Biochemist: How does a binder cover a surface where greasy side chains, exposed backbone and charges lie side by side, without stranding polar groups away from water? The target is a SnoaL-like domain-containing protein: MNTTKCLKTLLLSLFAAASFNSAVAAESTNTLAIQDAVEINNPTLWPKPANPVAKGSEQSSALKVVQGFFAAYGAGDMETLKQYVAEDVEWHIPGRHKLAGTKRGIDEFVGFFNQLGKAGFKAEVMILAANDTYVIDAHRGWSTAEGEQIDVNWVLLYQIKDGKIQRVQNFSGDLYRSDAFFNHFFAE

The starting minibinder has 67 residues: GDFMYFYEFDDEQIQQAADQAEQAIRDGALDADDRPLVAVTLKMMAKQTDDPELRARPERLVAELRS

Backbone model:
């Protein structure tokens, strides 16, 4: 039994479990309807894929590190999170809002993500791609909170060093929109 | 909850993931380096269901992975 091949199938299945139960992306009138001012942030333009892992990335050890971070953070498992995230991690949040800047160390960036959770922030990954050192995720990010709205795409560039996330640069699909949201929601 | 999830799962997906993880454990298909990743993924999935029996199954598999 090829253990590496079996595990990659399992991990792809764990993350692609939504793909077996997800409907095929709704048919769109993509080419025929698009000539008016279609807002690029309309989420119906960005259907969730069956499998967000890019072809050729399935066996990447760097990708496994980012997936481990996703799972550890989502499980609230801070001890396991330290296995995938460097103690001196640098996690950049773009913009000029109150929460912008580079979070340094695990406690600071977890604090930022906990504030996103309080704002009802959600994410859906569209693509995960990796080489030996870098991982890119592109995801739709939106808030369910009342008031100032945000629903834009985000891209994150992860640098993997010594089997851990060492550095992340975060790119907002609409920096003015995200500035307005964070300044409004966290004004106090 | 108050957490931002990077990947959301429904009960059917959690059941399928538990089935696949159990098979991989039974077949001896997980090397030592991958067992922590599978375990923490199952923990994340368990937090996304309100069904106590479906939640308990991933938790038992996590305990098995750590033994």
């Amino acid at each position: 039994m090829n253990t590496t091949k079996c595990l990659k199938t399992l991990l792809l299945s764990l993350f692609a479990a939504a793909s077996f139960n997800s409907a095929v992306a709704a048919e769109s009138t993509n080419t025929l309807a698009i000539q008016d001012a279609v807002e690029i942030n309309n989420p119906t333009l960005w259907p969730k894929p069956a499998n967000p892992v890019a072809k050729g990335s399935e066996q990447s050890s760097a990708l496994k590190v980012v997936q481990g971070f996703f799972a550890a953070y989502g499980a609230g498992d801070m001890e396991t999170l330290k296995q995938y995230v460097a103690e001196d991690v640098e996690w950049h949040i773009p913009g000029r809002h109150k929460l912008a800047g580079t979070k340094r160390g695990i406690d600071e960036f977890v604090g930022f993500f906990n504030q996103l959770g309080k704002a009802g922030f959600k994410a859906e990954v569209m693509i995960l791609a990796a080489n030996d050192t870098y991982v890119i995720d592109a995801h739709r990010g939106w808030s369910t909170a009342e008031g100032e709205q945000i629903d834009v795409n985000w891209v994150l560039l992860y640098q993997i060093k010594d089997g851990k996330i060492q550095r992340v640069q975060n790119f907002s699909g609409d920096l003015y929109r995200s500035d307005a949201f964070f300044n409004h929601f966290f004004a106090e | 909850g108050d957490f931002m999830y990077f990947y959301e799962f429904d009960d059917e997906q959690i059941q399928q993931a538990a089935d696949q993880a159990e098979q991989a454990i039974r077949d001896g298909a997980l090397d030592a380096d991958d067992r922590p990743l599978v375990a923490v993924t199952l923990k994340m999935m368990a937090k996304q269901t309100d069904d106590p029996e479906l939640r308990a199954r991933p938790e038992r598999l996590v305990a098995e992975l750590r033994s």

Structural biologist: It meets that surface mainly with its N-terminal loop and second helix. Every structure and outcome here is a computed prediction, not an assay result.

Biochemist: Round one is F6W/Q20F. The binder's loop residue F6 rests on target F69, F70 and F113, while Q20 in helix 1 hydrogen-bonds to target S13. Does this weaken or strengthen the grip?

Structural biologist: Neither; the predicted grip is essentially unchanged, so the start remains the running best. W6 meets target F70, A123 and H139, and F20 finds target L7, L10 and L11. Gains and losses may cancel.

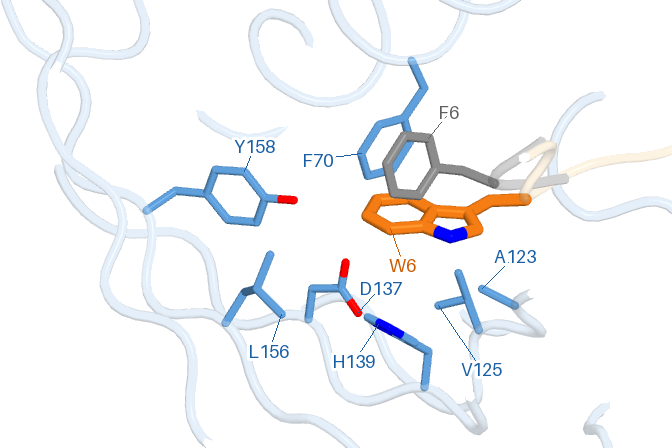
F6W near target F70, A123 and H139, with the old side chain gray, the new one orange and target residues blue. Throughout, dashed lines are the polar contacts of just the one model drawn; the discussion ignores those that don't recur across predictions.

Biochemist: Binder D10, in the loop, has no steady partner. How does D10N look for binding?

Structural biologist: Unremarkable, with modelled binding unchanged, so it isn't kept. N10 only grazes target S19, suggesting this charge matters little.

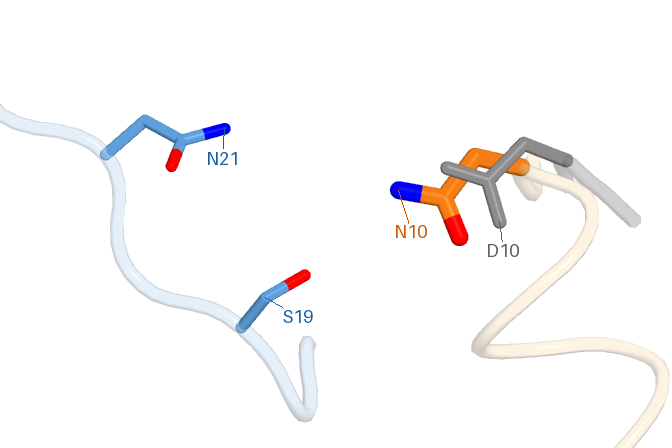
D10N near target S19 and N21.

Biochemist: F9R/A29V/M44I changes loop residues touching target L14 and C6, respectively, and a helix 2 methionine covering target A71, G74 and A75. Would dropping it mean missing a better binder?

Structural biologist: No, drop it; predicted binding declines. No reliable pose emerges. A charge beside leucine or a β-branched residue in the helix could hurt, but neither is isolated.

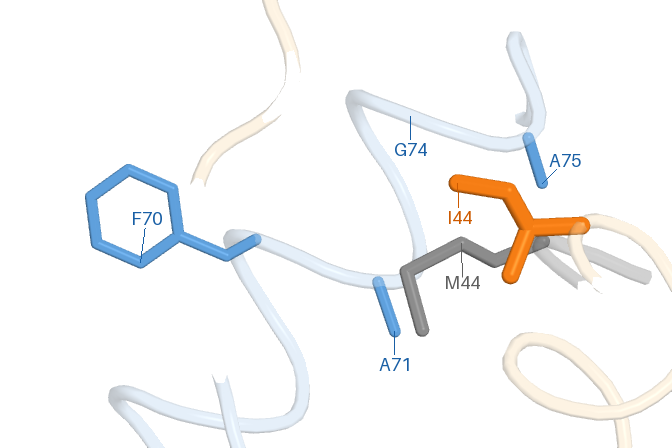
M44I near target A71, G74 and A75.

Biochemist: V40 in helix 2 nestles against target A71, A72 and T80. Does V40Y loosen or tighten the hold?

Structural biologist: Loosens it greatly, by prediction. The binder can't be placed with confidence; tyrosine is probably too bulky for a space that suits valine.

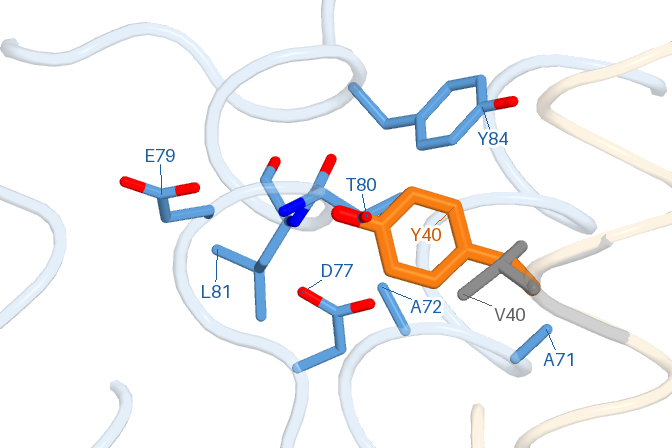
V40Y laid onto the earlier design's pose, near target A71, A72 and T80.

Biochemist: Loop residue M4 touches target F113, L116 and F121. In helix 2, T41 meets target L14, and K43 salt-bridges target D77. How does M4Y/T41L/K43G look?

Structural biologist: Very poor; computed binding deteriorates sharply, leaving no trustworthy pose. Glycine cannot keep the salt bridge and may loosen the helix, though either companion substitution could contribute.

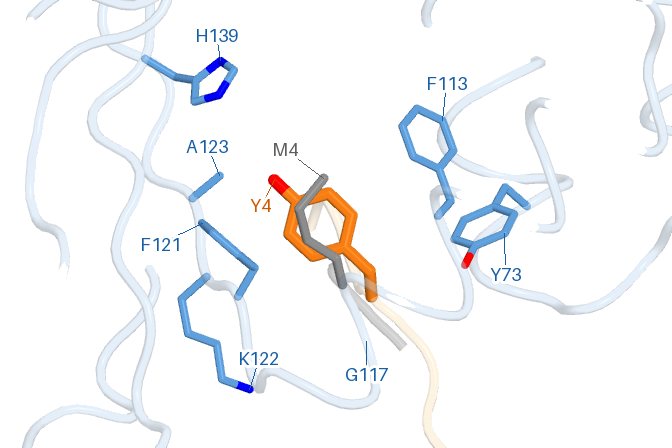
M4Y near target F113, G117 and F121.

Biochemist: Y5F/A29S alters loop residues lying against target G74 and C6, respectively. I'm tempted to drop it. Would I miss a better binder?

Structural biologist: Yes, keep it; it's predicted to bind better and becomes the running best. F5 still covers target G74, while S29 has no stable partner. These contacts don't explain the gain.

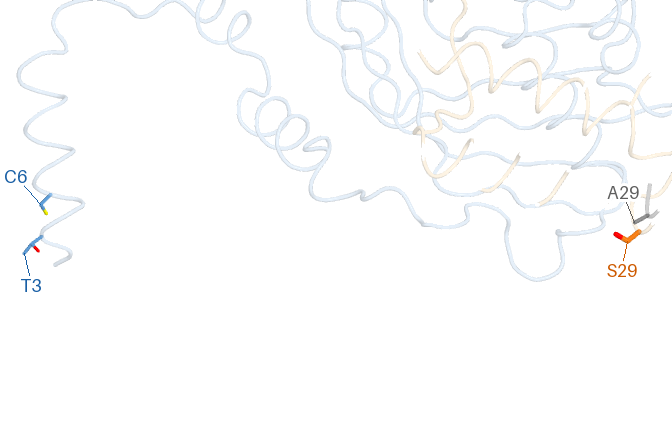
A29S near target T3 and C6.

Biochemist: Loop residue Y7 now touches target F70 and V125. In helix 2, L37 meets target K64 and Q67, and V40 target A71, A72 and T80. Does Y7F/L37M/V40L weaken or strengthen the grip?

Structural biologist: It's expected to weaken it severely, with no dependable pose. Crowding at binder position 40 would fit V40Y too, but the three substitutions can't be separated.

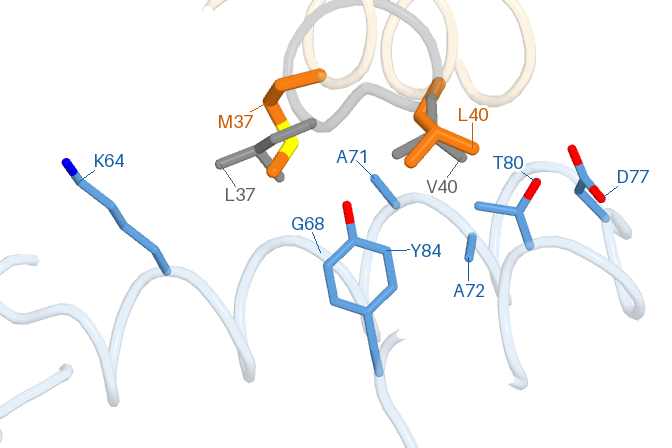
V40L and L37M near target K64, A71, A72 and T80.

Biochemist: K47 in helix 2 touches target A75 and hydrogen-bonds to its backbone. How does K47R look?

Structural biologist: Predicted binding is about level, so lysine stays. Arginine bonds to the backbone of both target G74 and A75, but competition from water may make that worth little.

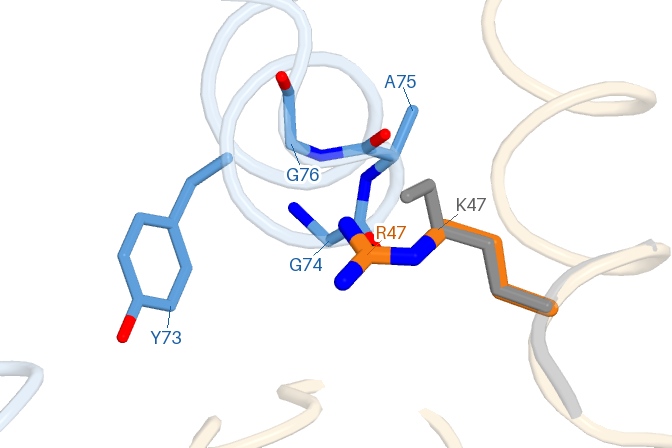
K47R near target G74 and A75, with the old binder laid onto the new pose.

Biochemist: In the running best, loop residue F9 lacks a steady contact. Would skipping F9Y cost me a better binder?

Structural biologist: Yes; modelled binding improves, and F9Y joins the running best. Y9 lies against target L14 and hydrogen-bonds to its backbone. The added hydroxyl probably anchors the ring on that greasy patch.

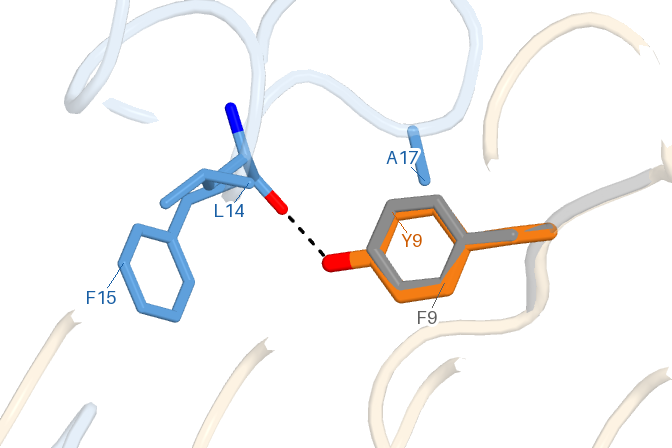
F9Y near target L14, F15 and A17, with the old binder laid onto the new pose.

Biochemist: Binder F6 still sits among target F69, F70 and F113. Does F6P weaken or strengthen binding?

Structural biologist: Weakens it drastically in the prediction. The binder shifts, and proline retains only target F70. Since tryptophan is tolerated alongside Q20F, this cluster seems to want an aromatic ring; proline may also distort the loop.

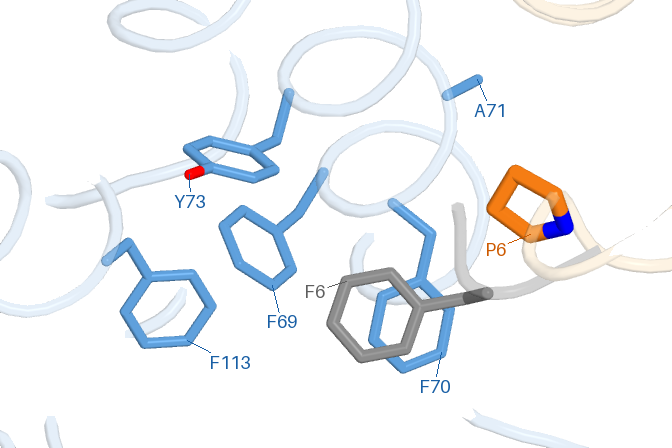
F6P near target F69, F70 and F113.

Biochemist: In helix 2, D34 salt-bridges target K64, and K47 leans on target A75. How does D34L/K47Y look?

Structural biologist: Very poor; predicted binding falls steeply. Both new residues touch the same partners, but leucine cannot pair with a charge. That is a plausible cause, although the tyrosine may share the blame.

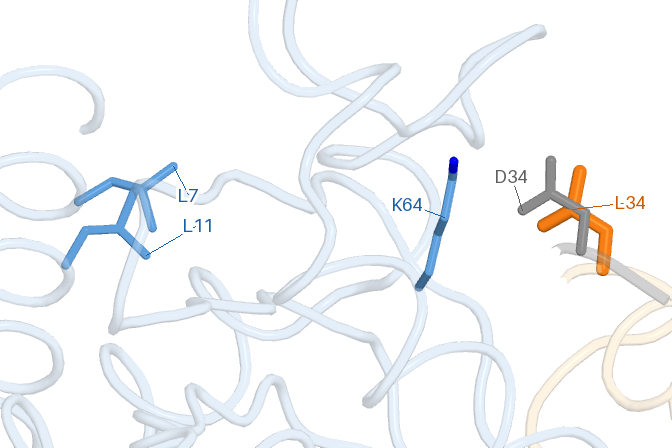
D34L near target L7, L11 and K64.

Biochemist: Loop residue F5 covers target G74, and P36 in helix 2 just brushes target Q83 and Y84. Would dropping F5Y/P36L forfeit an improvement?

Structural biologist: No, it's computed to bind about the same, so the running best stands. Y5 keeps the glycine contact, and L36 settles against target T80, Q83 and Y84. Either both changes matter little or they offset each other.

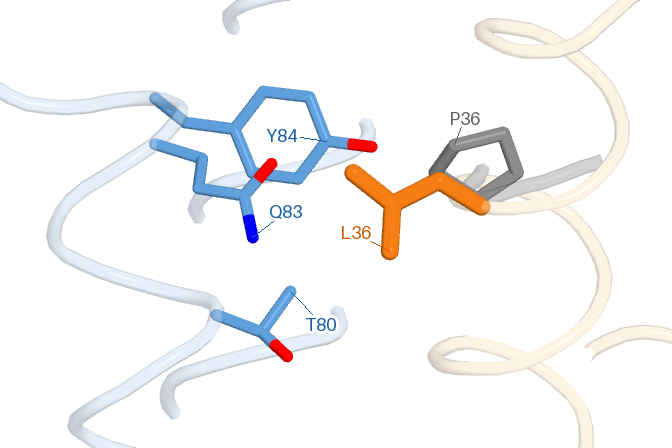
P36L near target T80, Q83 and Y84.

Biochemist: In the loop, D2 skims target G117, and E8 skims target A17 and K122. Q13 in helix 1 hydrogen-bonds to the backbone of target A17. Does D2N/E8T/Q13E weaken or strengthen the grip?

Structural biologist: Strengthens it, as modelled, giving a new running best. N2 rests on target G117, E13 has no lasting partner, and T8 hydrogen-bonds to target K48 and E124 through both backbone and side chain. Binder F6 also pairs backbone to backbone with target V125. Threonine may favor an extended loop beside the target's strand, but can't take sole credit.

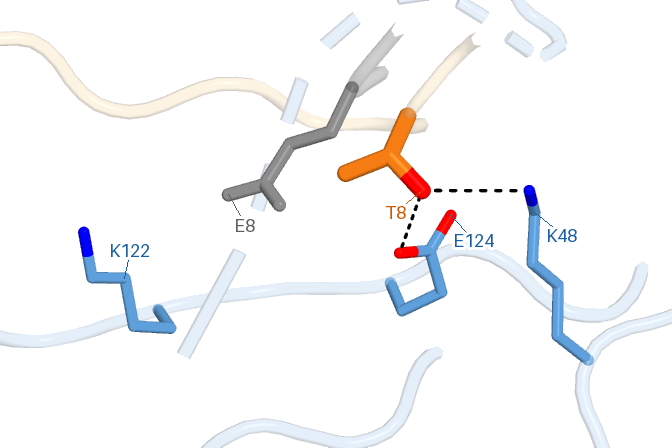
E8T near target K48, K122 and E124.

Biochemist: L37 in helix 2 lies against target L11, K64 and Q67. How does L37P look?

Structural biologist: Very poor; expected binding is far weaker. The pose moves, and P37 merely grazes target Y84. Proline probably costs both leucine's packing and helix regularity.

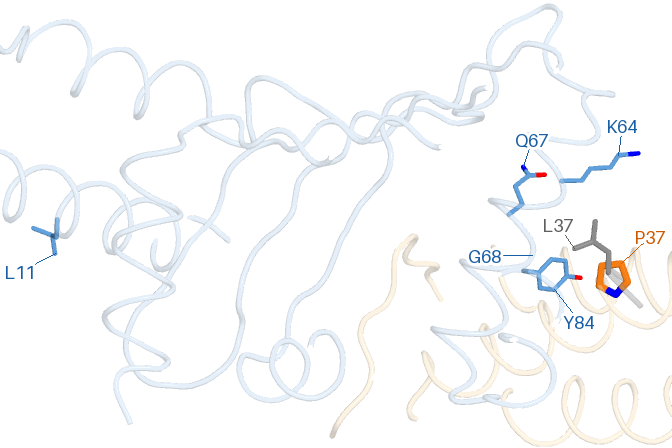
L37P near target L11, K64, Q67 and Y84.

Biochemist: Loop residue M4 contacts target F113, F121 and K122, D27 in helix 1 has no steady partner, and P36 brushes target Y84. Would dropping M4F/D27E/P36L mean missing a better binder?

Structural biologist: No, drop it; predicted binding declines. F4 meets target L116 instead, E27 stays free, and L36 touches target T80 and Y84. The binder shifts, losing its backbone bond to target V125. With P36L tolerated earlier, the rigid ring at position 4 is the likeliest culprit, though it isn't isolated.

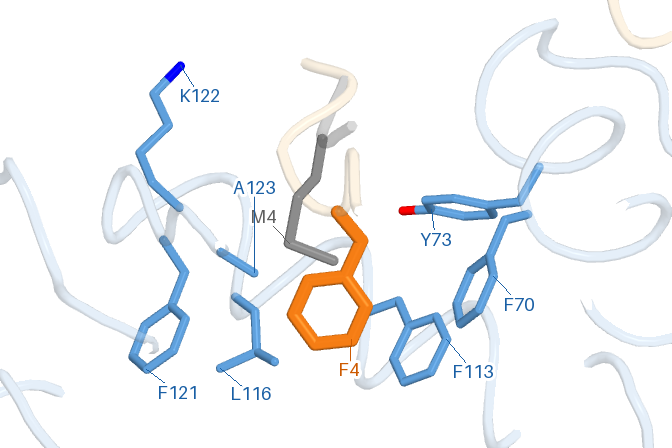
M4F near target F113, L116 and F121.

Biochemist: Which design is best overall?

Structural biologist: The one carrying D2N/Y5F/E8T/F9Y/Q13E/A29S, predicted to bind far better than the start, with a confidently modelled interface: GNFMFFYTYDDEEIQQAADQAEQAIRDGSLDADDRPLVAVTLKMMAKQTDDPELRARPERLVAELRS

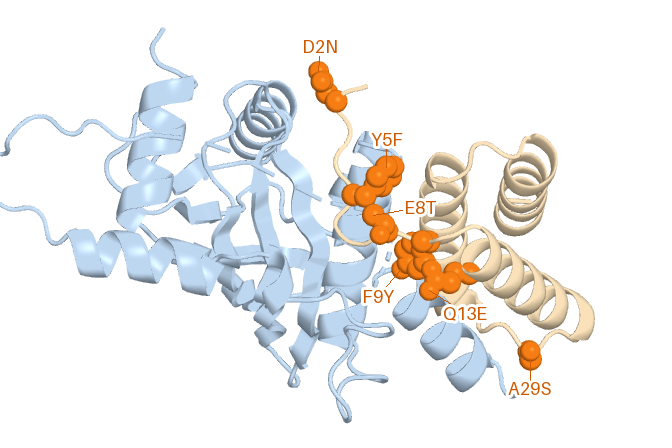
The final complex, with the target pale blue, the binder pale orange and side chains that differ from the start as orange spheres.

Biochemist: So what does this target want from a binder?

Structural biologist: The predictions favor a loop combining hydrophobic packing with hydrogen bonds: flexible methionine at binder position 4, an aromatic ring at 6 for the target's phenylalanine cluster, and tyrosine at 9 to reach target backbone, as binder Y7 also does. Threonine at 8 probably helps beside target K48 and E124.

On helix 2, they favor leucine at 37, compact valine at 40 and methionine at 44 over the target's alanines, flanked by binder D34 and K43 pairing with target K64 and D77. They argue most directly against proline at 6 or 37 and tyrosine at 40. Rings at 4 and loss of either salt bridge also look unfavorable, though that evidence comes only from combined substitutions.